# Nanobody mutations at an interface with YcgR

The target is the flagellar brake protein YcgR from Thauera aminoaromatica: MAELSTPSPASPAPLDGGRGDELEKFTLRGARQILQLLQDLITHRGLITAHTGGGHSFMTAVLKVDEERGRVVLDPSPDPQANRRALAAPRLTCVTQLDGIRIQFPLVGLGEGQDKGRPALFAPLPAEMLRLQRREFYRLQVPLAHELSCLLKAEDLARKPVEVSARVIDIGAGGVAVVVPTGAAEFVIGGTLPACRLALPDGEPIELDLEVRNLNRQTQRNGTEQLRVGLRFAALPRAADTRIQRYIFKTERALNAKARGGL

The starting nanobody, numbered sequentially along its chain, is: DVQLVESGGGLVQAGGSLRLSCAASGFTFSSAAMYWGRQAPGKGREWVSGITTSGGSTAYASSVKGRFTISRDNAKNTLYLQMNNLKPEDTALYYCAREWPSMDAYEARYMIHWGQGTQVTVSS

Computed backbone of the complex, before any changes:
Amino acid sequence: MAELSTPSPASPAPLDGGRGDELEKFTLRGARQILQLLQDLITHRGLITAHTGGGHSFMTAVLKVDEERGRVVLDPSPDPQANRRALAAPRLTCVTQLDGIRIQFPLVGLGEGQDKGRPALFAPLPAEMLRLQRREFYRLQVPLAHELSCLLKAEDLARKPVEVSARVIDIGAGGVAVVVPTGAAEFVIGGTLPACRLALPDGEPIELDLEVRNLNRQTQRNGTEQLRVGLRFAALPRAADTRIQRYIFKTERALNAKARGGL
Amino acid sequence: DVQLVESGGGLVQAGGSLRLSCAASGFTFSSAAMYWGRQAPGKGREWVSGITTSGGSTAYASSVKGRFTISRDNAKNTLYLQMNNLKPEDTALYYCAREWPSMDAYEARYMIHWGQGTQVTVSS
């Protein structure tokens, strides 16, 4: 099982190897499987985070798959700088979710052009896609109406304590992802944020320690930039875990009932 | 063009010390959190340590906490890793990065711009 072939050994971030490691069983390499998964993303209008390196990303979507020419067509950002970063990147790392399953794939050889007279980004079909179908990867996308928030105890650029109220965008068994305004606080991957407070609808906020797992300056579809922070629950008490699981379960049931009732 | 050049590796006996350096260019060093990672032969990349833009906060993998110290000199555009009490399991290619998209192995697969690295070999 060879890892993917990479043309850029000197500067681009190296892959974790394509060895038969823990990710191999989630890796799709069949052309038909890849095409079907990309088509599913188009059908569900899946929003994609495209990472361009240097801690930057932008929101995009797959507009179409040109099977005959073997390429995928992406929506460009309204921010020209995000597009320039994408075109200059040796690799675009795309991350999205489909029915609660995390999807991830690389695009190399990104170019710009037009699709039906509108600006678009083009790339060859990816040689592989990750479809991470495991329970520990599940993340509920939090409905905006719930206004879920997490109070973060962090530091500003002057090393002074600050409290930042961050909107929770997804939640799973092991953590949350939040968005904060760029510059509201400093974060480092691996850092611990003690005594944060997660506000769930069904009672008092949960006090918990959080570990920063990922950081991302994300250009939104409207061109504004936010910092997305992925946070792991450290030493989560059983009672808090139960409340989080109950929230996820109730919210999924409510969302599924809406989908059926909309018939 | 972003360049990250690591130095200071070598062969050292267990219990010894090394200080790694990473010279950065092609970006505003003082506005980026910085990281050290390592890759042992036949293994995936491991996050080792991180430091905020100001240097006010640091973080370490549990396997190195108490033995390694990350620091930065923003005036010299240089990142450091002081490694003390080295063990054979610390043997790896060490590299710096100006980003670390995730500590989770699956996210690191496609996202990281790495330097070429400096080899550290710890003999028993």
């Amino acid at each position: 099982m060879a890892e993917l072939s990479t043309p850029s050994p000197a500067s681009p971030a190296p892959l974790d190897g394509g060895r038969g490691d823990e990710l191999e069983k989630f890796t799709l390499r069949g052309a038909r499987q890849i095409l079907q998964l990309l088509q599913d993303l188009i059908t569900h209008r899946g929003l994609i985070t495209a990472h361009t390196g240097g801690g930057h990303s932008f929101m995009t979507a797959v507009l179409k798959v040109d099977e005959e020419r073997g390429r995928v067509v992406l929506d460009p950002s309204p921010d020209p700088q995000a597009n320039r970063r994408a075109l200059a990147a040796p690799r675009l790392t795309c991350v999205t979710q489909l029915d609660g399953i995390r999807i991830q794939f690389p695009l190399v050889g990104l170019g710009e052009g037009q699709d039906k007279g509108r600006p678009a980004l083009f790339a060859p079909l990816p040689a592989e896609m990750l479809r991470l179908q495991r329970r520990e990867f599940y993340r509920l996308q939090v409905p905006l109406a719930h206004e879920l928030s997490c109070l973060l105890k962090a530091e500003d650029l002057a090393r002074k304590p600050v409290e930042v109220s961050a909107r929770v965008i997804d939640i799973g068994a092991g953590g949350v992802a939040v968005v904060v305004p760029t510059g509201a606080a400093e974060f480092v991957i691996g850092g611990t944020l003690p005594a944060c407070r997660l506000a769930l609808p069904d009672g008092e906020p949960i006090e918990l320690d959080l570990e920063v797992r990922n950081l991302n300056r994300q250009t939104q579809r409207n061109g504004t930039e936010q910092l997305r922070v992925g946070l792991r629950f450290a030493a989560l008490p059983r009672a808090a875990d139960t409340r989080i699981q109950r929230y996820i379960f109730k919210t999924e049931r409510a969302l599924n009932a809406k989908a059926r009732g909309g018939l | 063009d972003v360049q990250l050049v690591e130095s200071g590796g070598g062969l050292v006996q267990a219990g010894g010390s090394l200080r790694l350096s990473c010279a950065a260019s092609g970006f505003t060093f003082s506005s980026a959190a910085m990281y050290w990672g390592r890759q042992a032969p036949g293994k995936g990349r491991e996050w080792v340590s991180g430091i905020t833009t100001s240097g006010g906060s640091t973080a370490y993998a549990s396997s190195v906490k108490g033995r390694f110290t990350i620091s930065r000199d923003n005036a010299k555009n240089t990142l450091y890793l002081q490694m003390n009490n080295l063990k054979p399991e610390d043997t790896a290619l060490y590299y710096c990065a100006r980003e670390w998209p995730s500590m989770d192995a699956y996210e690191a697969r496609y996202m990281i711009h790495w330097g070429q690295g400096t080899q550290v070999t710890v003999s028993s």

All structures and changes in binding described here come from computation, not experiment.

## Design 1: E99T and M103L

Combining E99T with M103L gives a far poorer predicted binder than the starting design, which remains the incumbent. In the binder's CDR3 loop, Glu99 hydrogen-bonds to the backbone of target Gly54 and Gly55. Binder Met103 lies against target Ile189, Gly190 and Arg213, and pairs its backbone with that of Arg213. Threonine may be too short to reach the glycines, but the mutant cannot be placed reliably, and neither mutation is tested alone.

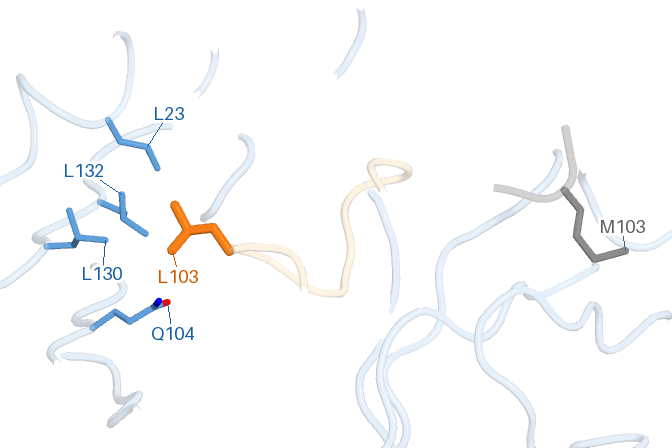
M103L with the old binder laid onto the new pose, showing the old side chain in gray, the new in orange, and target Leu23, Gln104, Leu130 and Leu132 in blue. The close-ups each come from a single predicted structure, whose polar contacts are dashed; the text goes by what most predictions agree on, which may be fewer bonds.

## Design 2: E99N and M103L

With E99N and M103L, the modelled interface deteriorates sharply. Again no dependable pose emerges. Asparagine can form hydrogen bonds, yet lacks the length and charge that suit glutamate to backbone amides. Because binder Leu103 is common to both designs, it could equally be responsible.

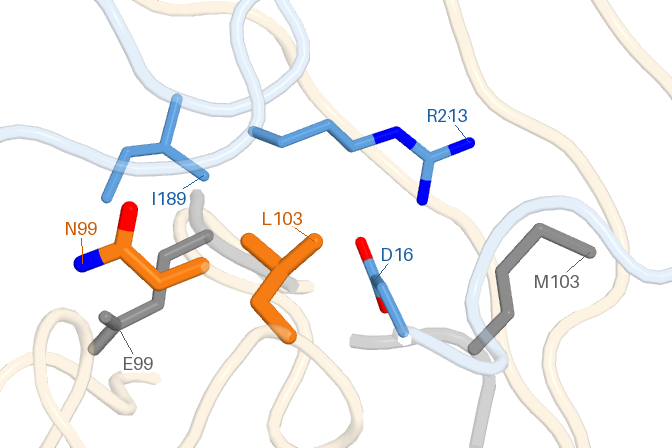
M103L and E99N, with the old binder overlaid on the new pose, near target Asp16, Ile189 and Arg213.

## Design 3: T52N

T52N leaves predicted binding essentially unchanged and is not kept. In CDR2, binder Thr52 rests against target Glu186 and Val188, whereas asparagine only grazes that loop. Binder Ser54 loses its hydrogen bonds to target Arg159 and Glu186, while the binder's N-terminus gains bonds to target Ser5. These changes may offset one another.

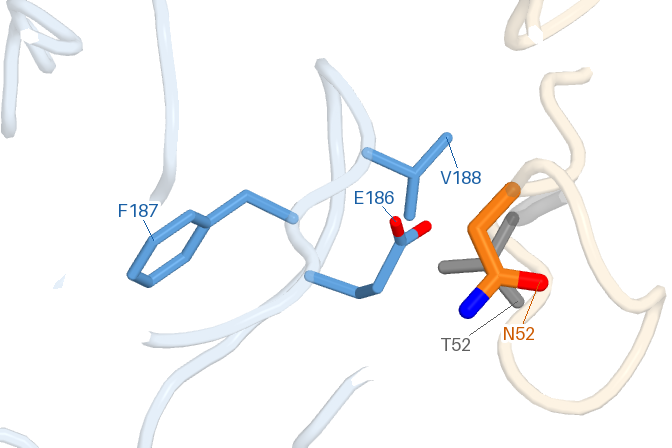
T52N beside target Glu186, Phe187 and Val188.

## Design 4: M103F and I112Q

The design carrying M103F and I112Q outperforms the incumbent in silico and replaces it. Binder Phe103 preserves methionine's contacts with target Ile189, Gly190 and Arg213, including the backbone hydrogen bond. A broad, rigid ring may cover this patch better than a flexible chain.

Later in CDR3, Ile112 touched target Ala13, while Gln112 merely brushes target Thr52, Gly53, Ala89 and Pro90. Some neighbouring CDR3 packing is also lost. The gain cannot be assigned to either mutation alone.

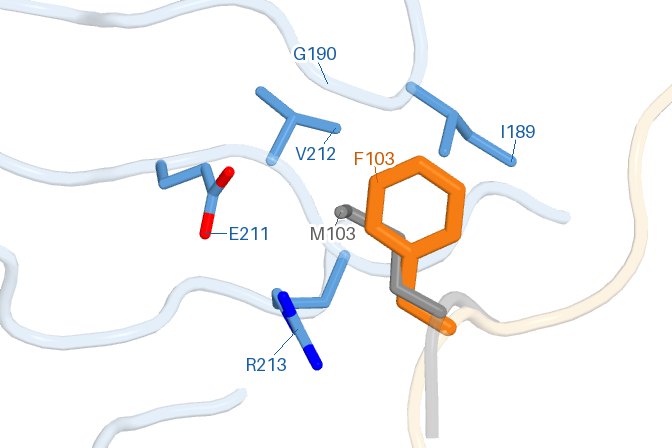
M103F beside target Ile189, Gly190, Glu211, Val212 and Arg213.

## Design 5: A32F and R109F

Together, A32F and R109F make little difference to predicted binding, so design 4 stays. Binder position 32, in CDR1, has no persistent target contact with either side chain. In CDR3, Arg109 only skims target Leu15 and Leu23, while Phe109 settles against target Gly53. The binder shifts, and its Glu99 loses the hydrogen bond to target Gly54, perhaps cancelling any benefit of the new packing.

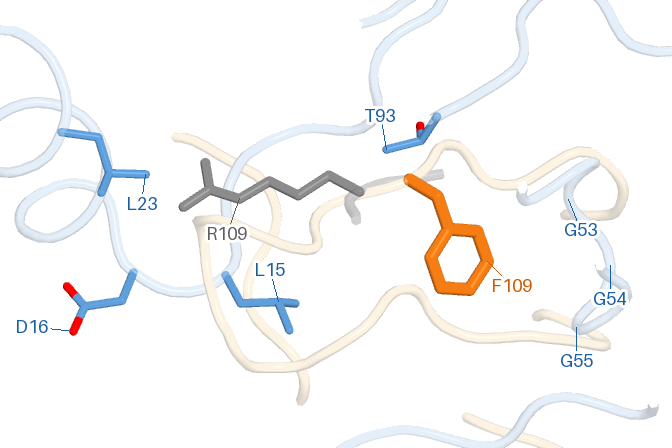
R109F among target Leu15, Leu23, Gly53 to Gly55 and Thr93.

## Design 6: Y35E and S54Y

Introducing Y35E and S54Y is predicted to weaken binding severely. In CDR1, binder Tyr35 covers target Val188 and Ile189 and hydrogen-bonds to the Ile189 backbone. In CDR2, Ser54 bonds to target Arg159 and Glu186. Glutamate would bring charge to a nonpolar patch, and tyrosine might crowd the serine's site. Both explanations are tentative, since the mutant has no trustworthy pose.

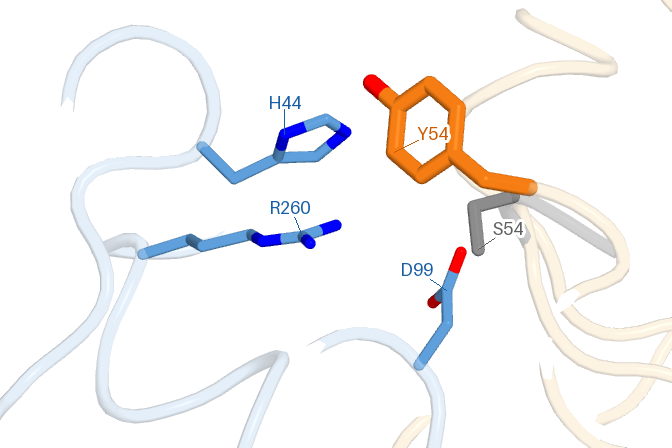
S54Y, with the old binder superimposed on the new pose, near target His44, Asp99 and Arg260.

## Design 7: D104R and Q112I

The modelled interaction gets much weaker with D104R and Q112I. The incumbent's Asp104, in CDR3, forms a salt bridge with target Arg213, while its Gln112 makes only glancing contact. The mutant's placement is uncertain. Since Q112I restores the starting residue, the likelier cause is D104R, which would turn attraction to the target arginine into repulsion.

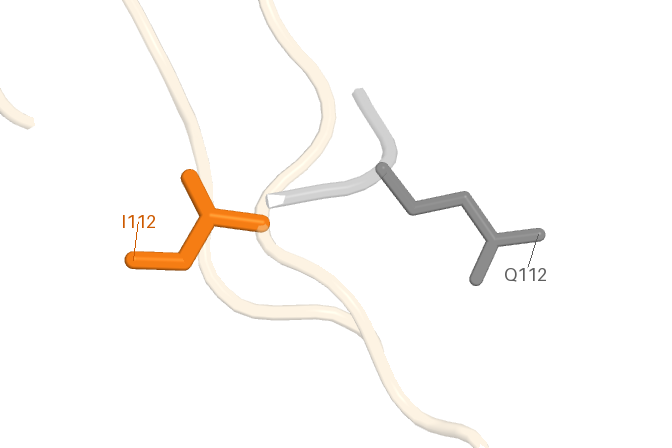
Q112I, with the old binder laid onto the new pose and no target residue close enough to draw.

## Design 8: A32Y and R109E

A32Y with R109E yields a better predicted binder, which becomes the incumbent. Binder Tyr32 just reaches target Arg217, and position 109 trades faint contact with target Leu15 and Leu23 for equally faint contact with His51 and Thr93. These contacts hardly explain the gain.

The accompanying shift in pose may matter more. Binder Thr53 adds a backbone hydrogen bond to target Glu186, and binder Asp104 and Tyr110 gain packing against target Arg213 and Pro90, respectively. Binder Glu99, however, gives up its bond to target Gly54.

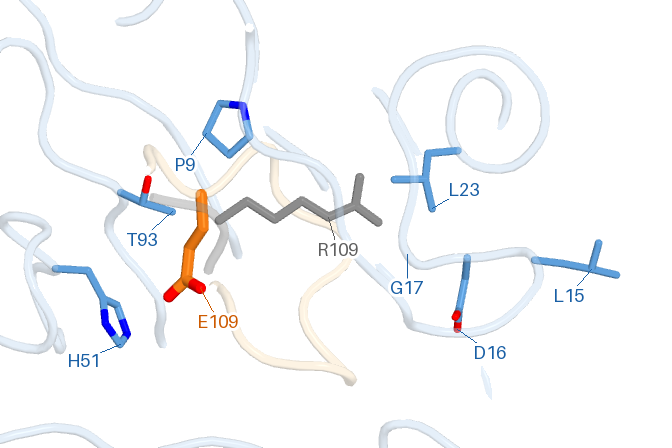
R109E among target residues including Leu15, Leu23, His51 and Thr93.

## Design 9: T53K and E109I

With T53K and E109I, the design performs about as well as the incumbent in silico, and neither mutation is retained. Binder Lys53 keeps the backbone bond to target Glu186 but loses threonine's side-chain bond. It touches target Leu157 while approaching the like charge of Arg217. Binder Ile109 sits more closely against target His51 and Thr93 than glutamate does, but in the shifted pose binder Ser102 leaves target Asn214. Gains and losses appear to balance.

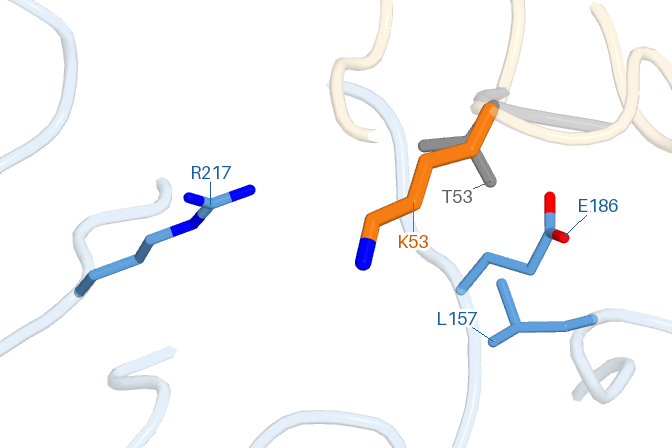
T53K beside target Leu157, Glu186 and Arg217.

## Design 10: G50I and G56R

The combination of G50I and G56R underperforms badly in silico. Both glycines belong to the binder's CDR2, with Gly50 lightly touching target Val188 and Gly56 near target Glu155 and Arg159. No reliable complex is found for the mutant. Larger side chains may not fit these positions, and the new arginine might also repel target Arg159.

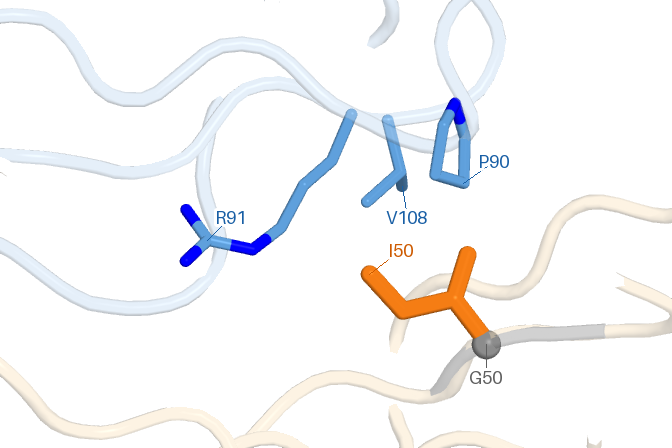
G50I, with the old binder overlaid on the new pose, near target Pro90, Arg91 and Val108.

## Design 11: T53R and E99V

Pairing T53R with E99V is predicted to weaken binding greatly. The incumbent's Thr53 hydrogen-bonds to target Glu186, and its Glu99 rests against target Gly54; the replacements' contacts cannot be assigned with confidence. A positive residue at position 53 is tolerated in design 9, so suspicion falls more on the short, nonpolar valine, although arginine may contribute.

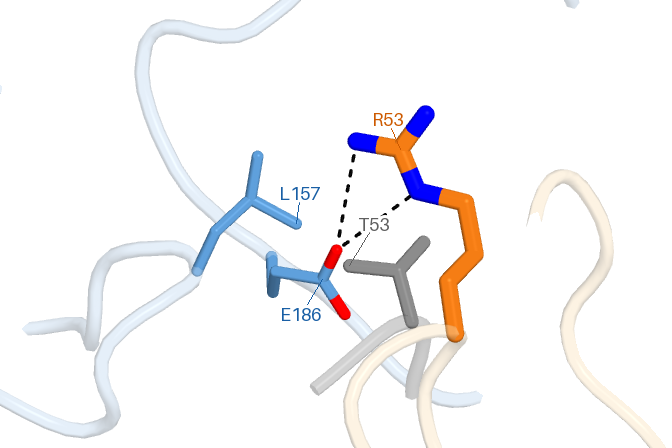
T53R beside target Leu157 and Glu186.

## Design 12: T53S and E107I

With T53S and E107I, the modelled interface improves, and this design becomes the incumbent. In CDR3, Glu107 scarcely meets target Thr93 and Gln104. Ile107 nestles against target Thr93, Gln104, Phe105, Pro106 and Leu130, and its backbone hydrogen-bonds to Gln104. A branched hydrocarbon plausibly suits this partly nonpolar strand surface better than a carboxylate.

Binder Ser53 retains a hydroxyl bond to target Glu186, though the backbone bond is lost. As the pose shifts, binder Glu99 regains its bond to target Gly54, and the backbone of binder Ala108 bonds to target Arg91. The contacts point towards E107I, but its effect is not isolated.

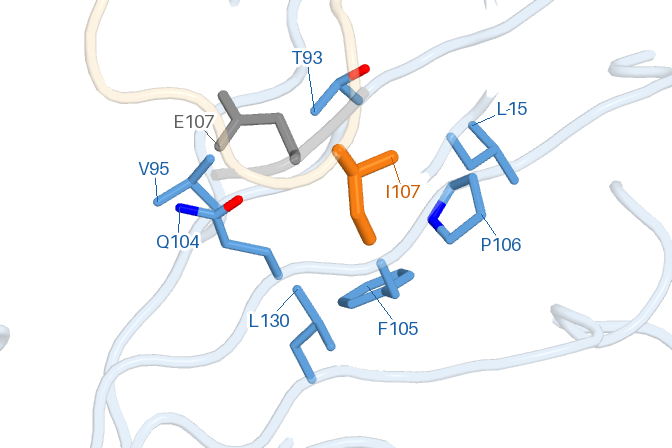
E107I among target residues including Thr93, Gln104, Phe105, Pro106 and Leu130.

## Design 13: E99S and F103N

E99S and F103N produce a much poorer predicted binder. Serine probably cannot span the distance from binder position 99 to target Gly54. Asparagine, small and polar, is an unlikely substitute for the ring lying on target Ile189, Gly190 and Arg213. Either loss could matter, and there is no credible pose to inspect.

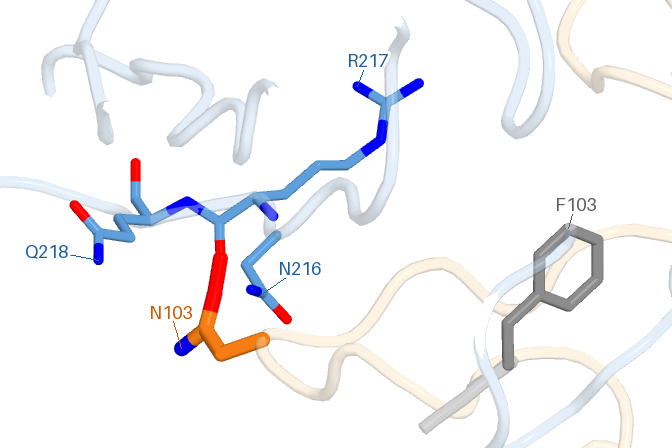
F103N, with the old binder superimposed on the new pose, near target Asn216, Arg217 and Gln218.

## Design 14: T52Y

T52Y alone makes the modelled interaction far weaker. Like threonine, binder Tyr52 contacts target Glu186, Phe187 and Val188, and it even hydrogen-bonds to their backbone. But the binder moves, breaking the bonds from its Tyr35, Ser53 and Ser54 to target Ile189, Glu186 and Arg159, respectively. The bulky ring appears to make its own contacts at its neighbours' expense.

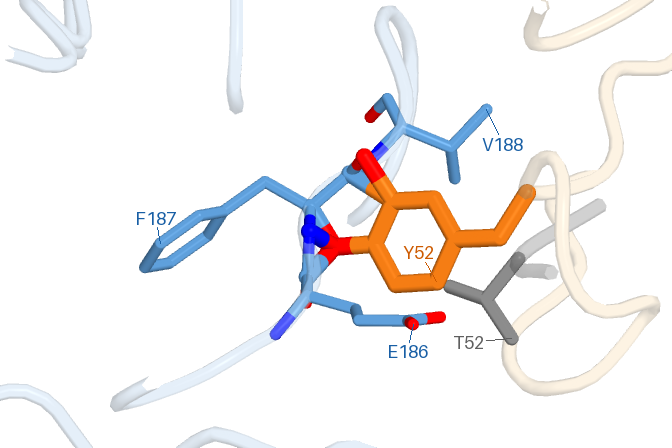
T52Y beside target Glu186, Phe187 and Val188.

## What the predictions favor

Design 12 is the best overall and a far better predicted binder than the start. It carries A32Y, T53S, M103F, E107I, R109E and I112Q: DVQLVESGGGLVQAGGSLRLSCAASGFTFSSYAMYWGRQAPGKGREWVSGITSSGGSTAYASSVKGRFTISRDNAKNTLYLQMNNLKPEDTALYYCAREWPSFDAYIAEYMQHWGQGTQVTVSS

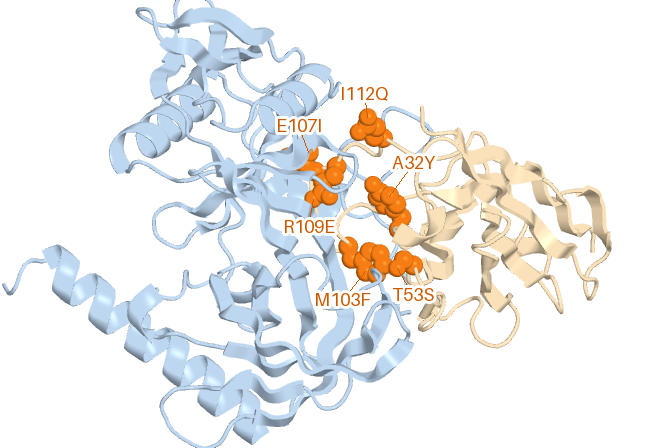
The final complex, with the target pale blue, the binder pale orange and side chains that differ from the start as orange spheres.

The predictions favor a binder that holds the target's Glu186 to Gly190 segment with an aromatic Tyr35 and small hydroxyl-bearing residues at positions 52 to 54. In CDR3 they favor glutamate at 99 beside target Gly54, phenylalanine at 103 over target Ile189, and aspartate at 104 opposite target Arg213. Binder Tyr106 and a nonpolar Ile107 extend the interface around target Gln104. Binder positions 32 and 109 accept varied side chains.

The changes to avoid in the binder are bulk at 52 and, less certainly because they are tested only in pairs, large residues at 50, 54 or 56, a shorter residue at 99, a small polar one at 103, negative charge at 35 and positive charge at 104.